# Designing a minibinder against long polar fimbria protein A

A loop glutamate with a lysine nearby gives this site its character, presenting a binder with opposite charges close together. The target is long polar fimbria protein A from Moellerella wisconsensis, and the binder is a 67-residue minibinder with two helices.

Target sequence, possibly one domain of the protein: MKKTVIAATIITTTLFCANVFAKDGTIRFVGDIVDSPCVVNPESQDQLVRLGQVKRASLLKDTVSTPVPFQIILEECDITADAGLSVEVGFTGEGAEEAPELITLSGPGSAKKVGIQLLDETGSAIALNTETFTKENLVANQNILNFAAQYKKIGENVEIGHANGTADFNLTYK

Starting binder: SSEEDKMMLQMLAEIAQALENEMFPLRMELIEAKGDDEKAEYLRERLRYLKRKHRAVKRMIKEIRAQ

The predicted pose of the binder on its target:
């Protein structure tokens, strides 16, 4: 005749909501105020150049992939002060370890012994960080700077993987 | 006069740029014509003609600036 009534102890855990302010979204505004003879077209300031899928066997055979063209478009060019105005384009970024003239591939799972080579409008290589391309005799309003990019093998031990890279460009008018 | 030279240089610069913009896609086509010898030779002939004109325009610009 002893029925032990077990009182169920309810342990109440108080959860603190740390959310003081909520927003439904973010809008970012980006741009530059400049005093240069030209302005860079917005689509040229942050470009995606799709180099595509390239077979390892093709790189081993040909050393380079088929070049892919890209452009830097200058607009609102004012040449009234100097009819002989030129622009010098330099490319900067992280060089590949064994070939610092090439843009390194970055991110987890990157291919090995491959870099990205930049070419000028004649197909000549532009070494990253150290070389420039000069477009002479700019015209009023719009000037198109033509370049190309390609993969280049650094050695025979090419390993497959992701093949993404980044470079910045800088313009010097003279 | 200096004003006439400035106008001539602007015109020549526009011609040079038009030639450069015409040559670039032909260079890209030539790379892609690997294995098609007839197309490649046609593109080389077009490029040779444009390069000759471009060189002449560039020379004219240089000569006006040297005066």
């Amino acid at each position: 005749m002893k029925k032990t009534v077990i009182a169920a102890t309810i342990i109440t855990t108080t959860l603190f909501c740390a959310n003081v302010f909520a927003k439904d979204g973010t809008i970012r505004f980006v741009g530059d105020i400049v005093d240069s003879p030209c302005v860079v077209n917005p689509e040229s300031q942050d470009q995606l150049v799709r180099l595509g899928q390239v077979k390892r066997a093709s790189l081993l055979k040909d050393t380079v992939s088929t070049p892919v063209p890209f452009q830097i478009i200058l607009e609102e060019c004012d040449i009234t002060a100097d009819a002989g105005l030129s622009v010098e384009v330099g490319f900067t970024g992280e060089g590949a370890e064994e070939a610092p003239e090439l843009i390194t591939l970055s991110g987890p799972g990157s291919a090995k012994k491959v870099g990205i080579q930049l070419l000028d409008e004649t197909g000549s290589a532009i070494a990253l960080n150290t070389e420039t391309f000069t477009k002479e005799n700019l015209v009023a309003n719009q000037n198109i700077l033509n370049f190309a990019a390609q993969y280049k093998k650094i050695g025979e031990n090419v390993e497959i993987g992701h093949a993404n890279g980044t470079a910045d460009f800088n313009l010097t008018y003279k | 006069s200096s004003e006439e030279d400035k106008m001539m240089l602007q015109m020549l610069a526009e011609i040079a740029q038009a030639l450069e913009n015409e040559m670039f896609p032909l260079r890209m086509e030539l790379i892609e014509a690997k294995g098609d010898d007839e197309k490649a030779e046609y593109l080389r002939e077009r490029l040779r003609y444009l390069k000759r004109k471009h060189r002449a325009v560039k020379r004219m610009i240089k000569e006006i600036r040297a005066q």

That glutamate and lysine are the target's E121 and K135. The binder's first helix runs past them, from the target's V139 to its P67, while the second helix meets E136 and N137. All structures and binding outcomes here come from computation, and none is an experimental measurement.

Each mutant is made from the running best and compared with it. Mutations always refer to the binder.

## 1. R65H

With R65H, in the second helix, predicted binding is weaker. The arginine donates a hydrogen bond to the target's N137, whereas histidine only grazes that residue. The shorter side chain probably lacks the reach to keep the bond, and R65 stays.

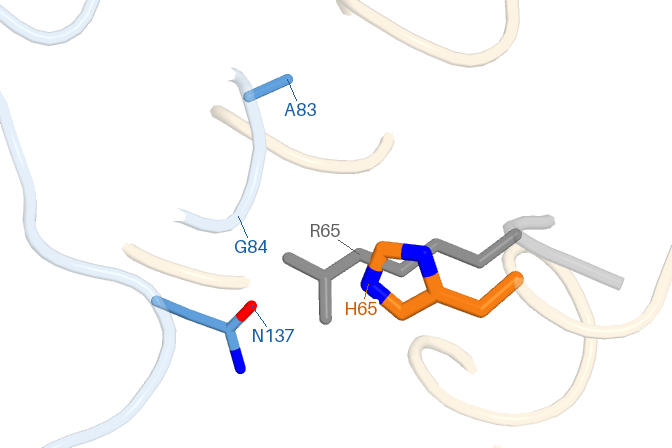
R65H near the target's A83, G84 and N137, with the old side chain in gray, the new one in orange and target residues in blue. Here and below, any dashes link polar atoms that lie close in one sampled model; the description keeps to bonds found in a majority of the models.

## 2. Q67R

Q67R leaves predicted binding unchanged. This is the binder's last residue, outside the helix, and neither side chain holds a lasting contact with the target. The added positive charge has no evident partner, so the mutation is dropped.

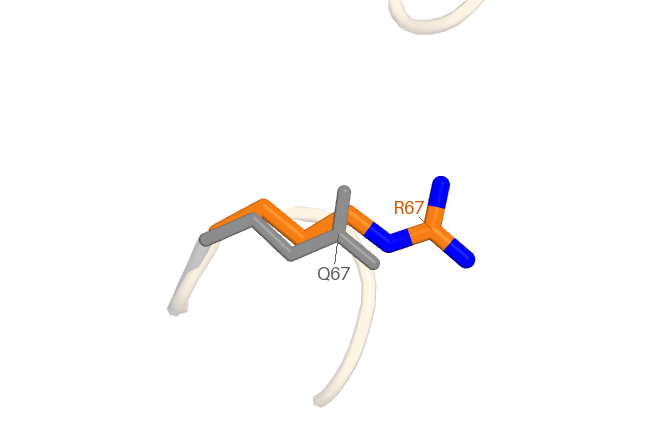
Q67R, with no target residue near enough to show.

## 3. Y49E

Predicted binding is essentially the same with Y49E. Neither the aromatic ring nor the acid engages the target from this spot in the second helix. Elsewhere, the binder's Q17 gains a hydrogen bond to the backbone of the target's N137, without a noticeable benefit. Y49 remains.

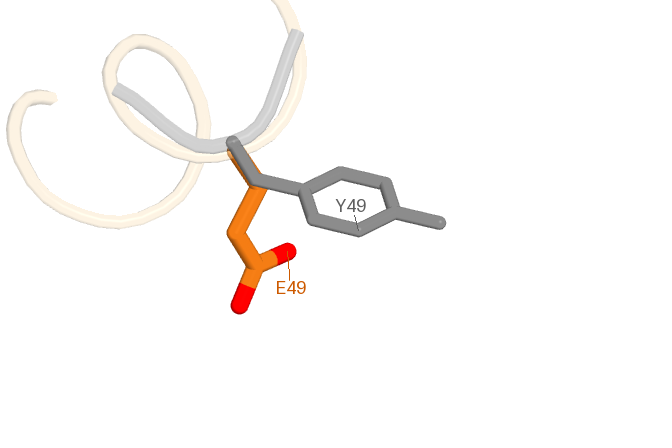
Y49E, which has no target residue close enough to draw.

## 4. I31V

For I31V, predicted binding is unchanged. Isoleucine in the first helix rests against the target's P67, and valine does too, despite being a carbon smaller. Both offer a nonpolar surface suited to the proline ring, and the running best keeps isoleucine.

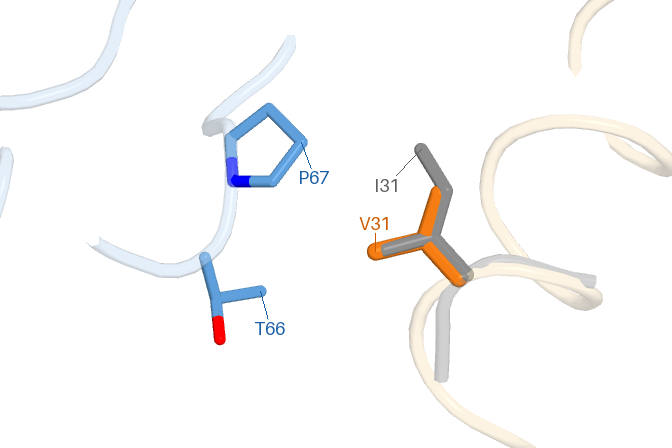
I31V beside the target's T66 and P67.

## 5. E14S

E14S makes no real difference to predicted binding. The glutamate, in the first helix, lies against the target's V139, presumably through its methylene groups, while serine hardly reaches it. The binder's Q17 again picks up a hydrogen bond to the target's N137 backbone. Either the V139 contact is worth little or the new bond offsets its loss. E14 stays.

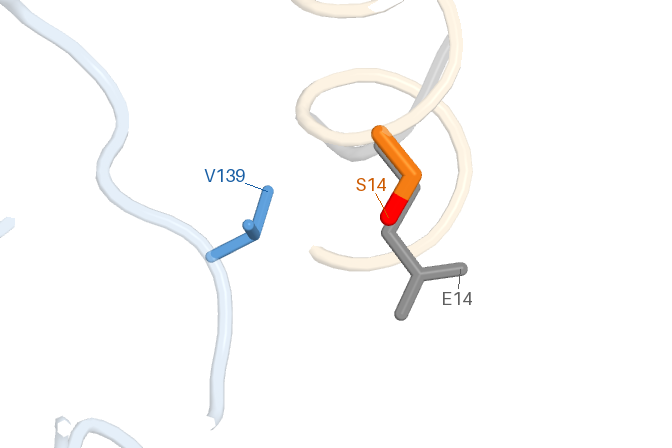
E14S next to the target's V139.

## 6. F24Q

F24Q makes predicted binding much weaker. From the middle of the first helix, phenylalanine presses against the target's P69, E121 and N146. With glutamine, the binder cannot be placed reliably, so there are no new contacts to interpret. The likely explanation is that a broad, rigid ring anchors the helix here in a way that a flexible amide cannot. F24 is retained.

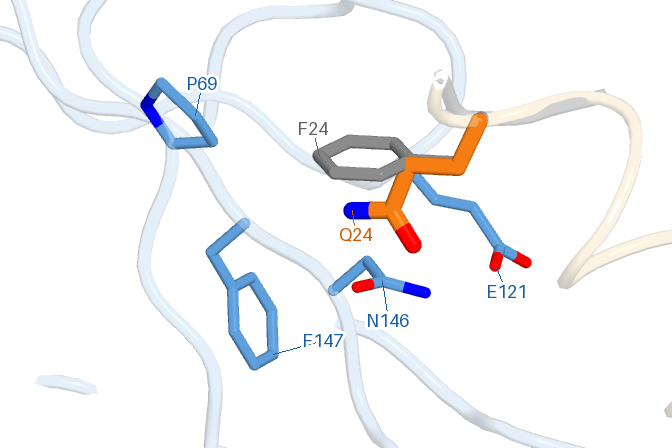
F24Q laid onto the earlier design's pose, with the target's P69, E121, N146 and F147.

## 7. E20Q

Predicted binding holds steady with E20Q. In the first helix, E20 forms a salt bridge with the target's K135 but also sits near the like charge of E121. Neutral glutamine hydrogen-bonds to both, and the binder's K6 gains a salt bridge with the target's D82. Giving up an attraction and a repulsion together may roughly balance out. The mutation is not carried forward.

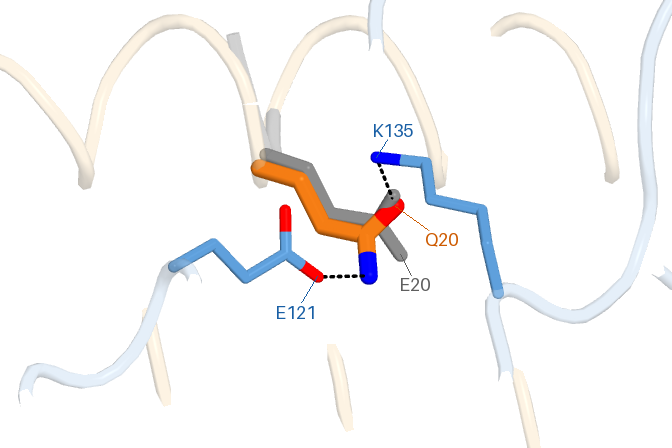
E20Q with the target's E121 and K135.

## 8. E20Y

With E20Y, predicted binding is sharply reduced. The glutamate's salt bridge to the target's K135 is gone, and the mutant has no dependable docked position. Losing the charge is unlikely to be the whole cause, since glutamine is tolerated. More plausibly, the ring is too bulky for this polar spot, and E20 stays.

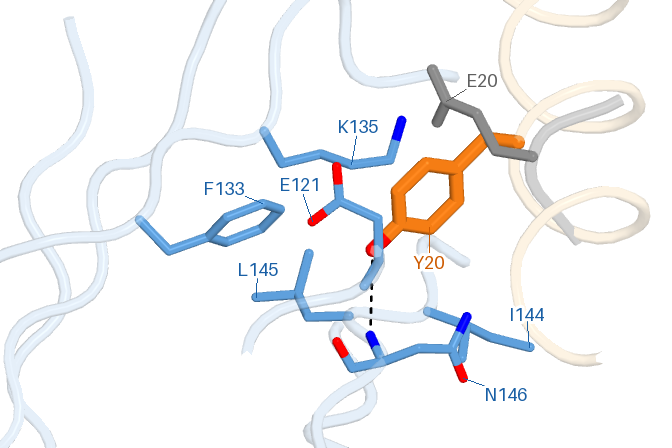
E20Y among the target's E121, F133, K135, I144, L145 and N146.

## 9. E20R

E20R gives far weaker predicted binding. Arginine could in principle pair with the target's E121, but it also puts a positive charge by K135, the glutamate's former partner. No trustworthy bound structure emerges. Taken together, the variants suggest that this position needs a polar side chain of about glutamate's size, so the running best stands.

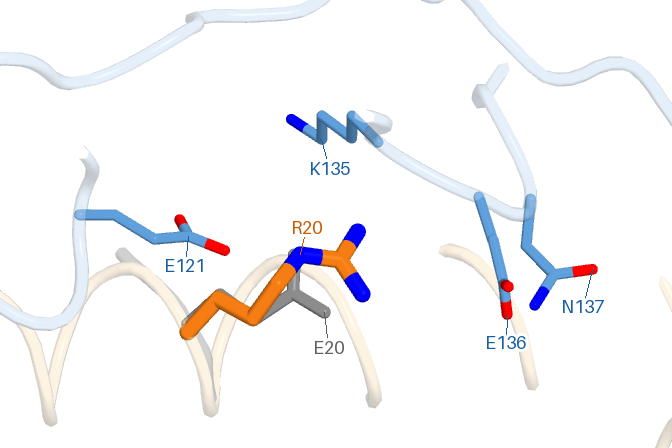
E20R near the target's E121, K135, E136 and N137.

## 10. I31A

Predicted binding is improved by I31A. Alanine still touches the target's P67, as isoleucine does, so the contacts alone do not explain the gain. One possibility is that alanine suits a helix better than isoleucine or valine, which both branch at the beta carbon. This mutant becomes the running best.

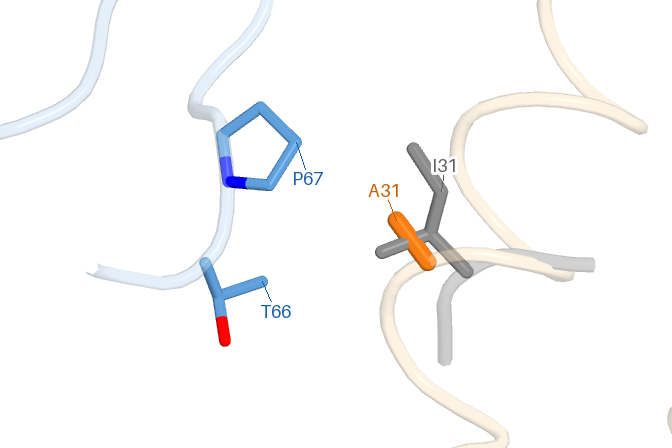
I31A facing the target's T66 and P67.

## 11. Q17H

Q17H, in the first helix, makes predicted binding stronger. Glutamine lies against the target's V139 and hydrogen-bonds to N143. Histidine keeps those interactions, adds packing against K135 and L138, and forms hydrogen bonds to the backbone of E136 and N137.

An imidazole ring combines a flat face with nitrogens that can donate or accept hydrogen bonds. That probably suits this stretch of target, where a strand runs into a loop and offers both side-chain carbon and available backbone groups. The running best now carries Q17H/I31A.

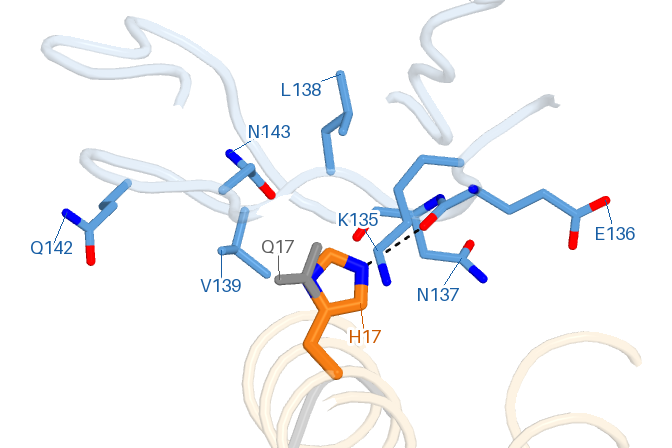
Q17H with the target's K135 through V139, Q142 and N143.

## 12. A31L

With A31L, predicted binding is stronger. Leucine meets the target's P67 just as alanine does, while the binder's M28 loses its packing against the target's P69 and A148. Those changes offer no clear reason for the gain.

Size alone cannot account for this position either, because leucine and isoleucine are isomers. A reasonable inference is that leucine shares alanine's liking for helices while presenting more nonpolar surface to the proline. The running best becomes Q17H/I31L, relative to the start.

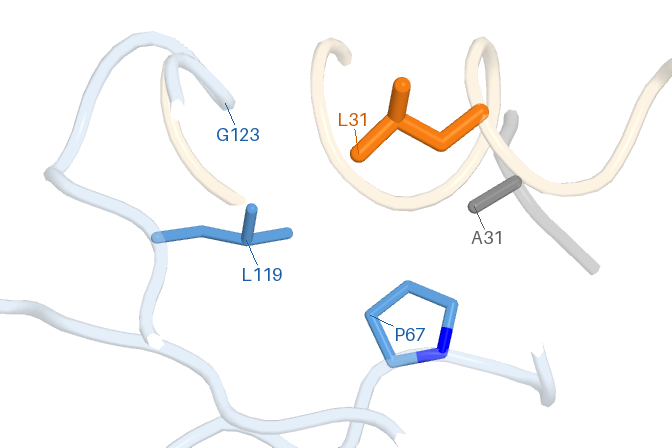
A31L near the target's P67, L119 and G123.

## 13. E14R

E14R leaves predicted binding about where it was. Arginine keeps the glutamate's contact with the target's V139 and adds a hydrogen bond to the backbone of A140. A bond at the interface's edge may gain little over one to water. With acid, base and serine all tolerated, this position looks permissive, and E14 stays.

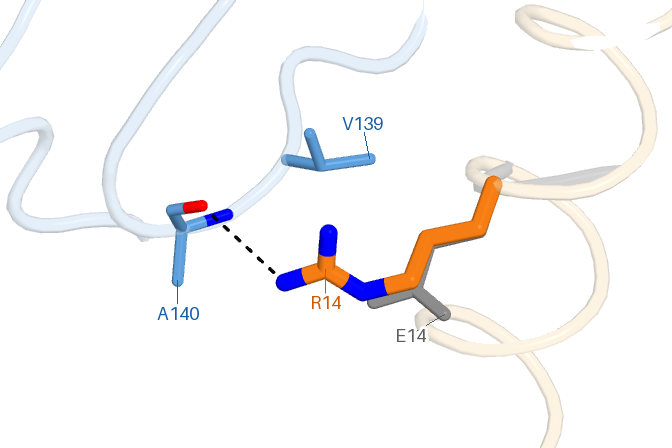
E14R alongside the target's V139 and A140.

## 14. E29M

Predicted binding is unchanged for E29M. This first-helix position has no consistent target contact as either glutamate or methionine, so the added nonpolar surface goes unused. The binder's H17 regains packing against the target's V139, a contact that comes and goes between models. The mutation is set aside.

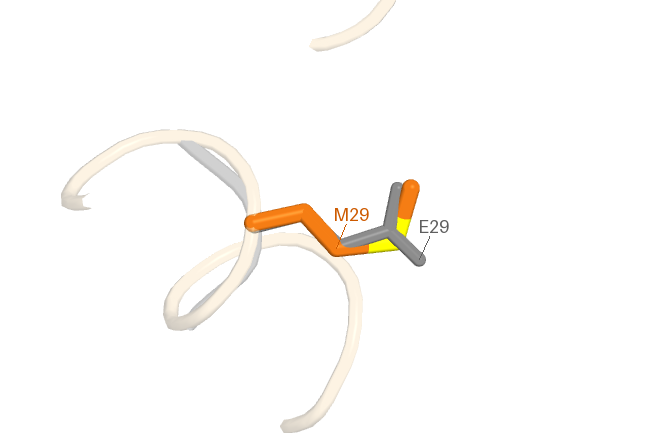
E29M, with no target residue within drawing range.

## 15. A18S

A18S has no appreciable effect on predicted binding. Although it follows H17 in the first helix, neither alanine nor serine makes steady contact with the target. The new hydroxyl finds no partner across the interface, and A18 remains.

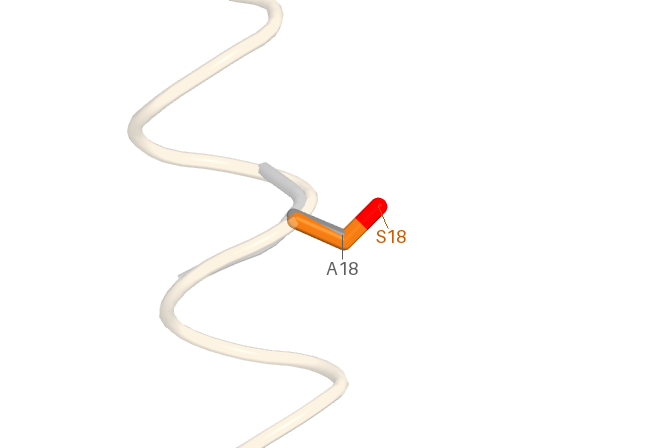
A18S, shown without target residues because none is close enough.

## 16. Q10E

With Q10E, predicted binding stays level. Glutamine, early in the first helix, just brushes the target's A140, and glutamate just brushes I79 instead. The binder's H17 recovers its packing on the target's V139 and its hydrogen bond to N143, with no overall gain. Position 10 seems too peripheral for its charge to matter, so Q10 is kept.

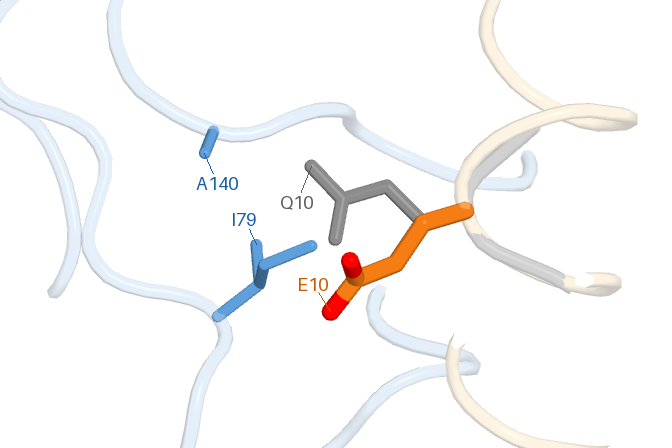
Q10E with the target's I79 and A140.

## 17. E20Y

E20Y, now made alongside H17 and L31, again leaves predicted binding much weaker. Replacing the glutamate that pairs with the target's K135 once more yields no reliable complex. The gains elsewhere on the helix do not rescue tyrosine, which supports the idea of a local misfit. E20 is retained.

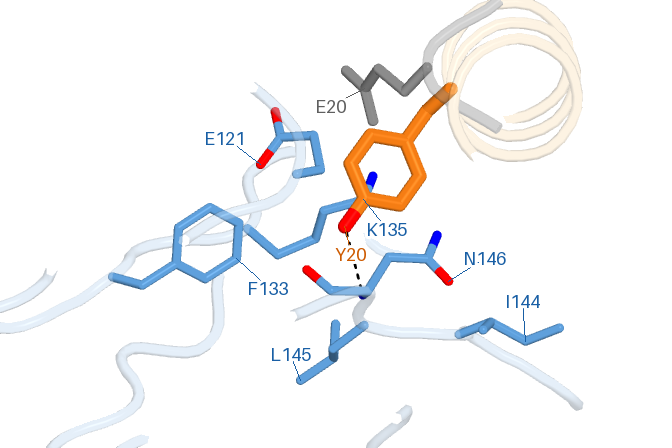
E20Y in the Q17H/I31L binder, with the target's E121, F133, K135, I144, L145 and N146.

## 18. N21D

For N21D, predicted binding is unchanged. Asparagine in the first helix hydrogen-bonds to the target's N146, and aspartate does the same. They are similar in shape and both can accept a bond from an amide, which probably explains the tie. N21 stays.

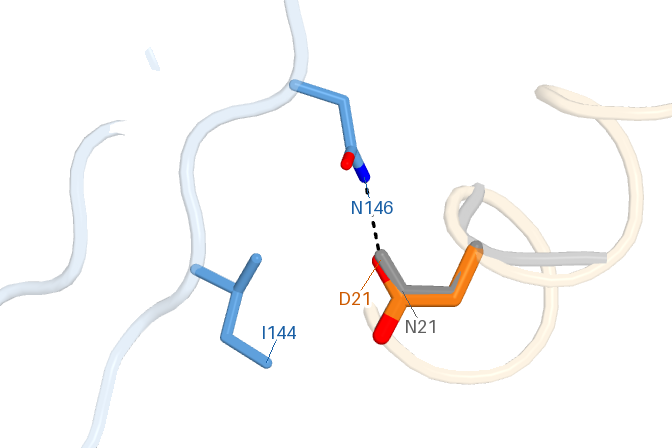
N21D beside the target's I144 and N146.

## What this target wants from a binder

The best design overall is Q17H/I31L. Its predicted binding is much stronger than that of the starting design, and its interface is modelled with confidence.

Final binder: SSEEDKMMLQMLAEIAHALENEMFPLRMELLEAKGDDEKAEYLRERLRYLKRKHRAVKRMIKEIRAQ

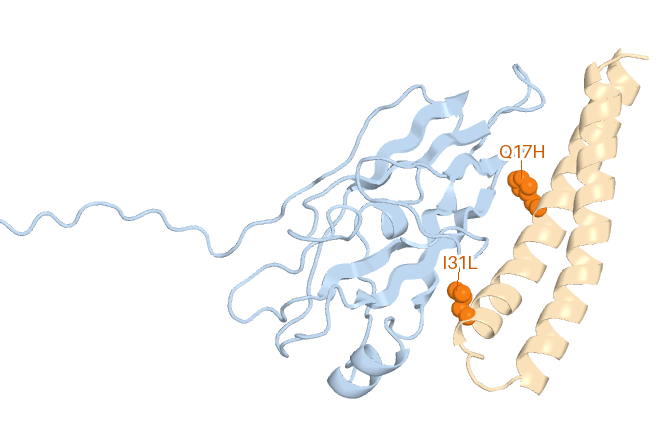
The final complex, with the target in pale blue, the binder in pale orange and the changed side chains at positions 17 and 31 as orange spheres.

The predictions favor a first helix centred on an aromatic ring, with F24 against the target's P69, E121, N146 and F147. Toward one end, they favor histidine at 17, which in the final model packs against K135 and hydrogen-bonds to the backbone of E136 and N137. Toward the other, they favor a nonpolar residue without beta branching at 31, facing P67, with leucine the best of those tried.

Position 20 suits glutamate or glutamine, beside the target's E121 and K135, and position 21 suits asparagine or aspartate, bonded to N146. On the second helix, the long arginine at 65 is preferred for reaching N137. The binder's K58 and I61 also meet the target's E136 and N137, though their importance is untested.

The mutations to avoid, according to the predictions, are glutamine at 24, tyrosine or arginine at 20 and, less severely, histidine at 65. Those tried at 10, 14, 18, 29, 49 and 67 leave predicted binding unchanged, even when a new hydrogen bond appears.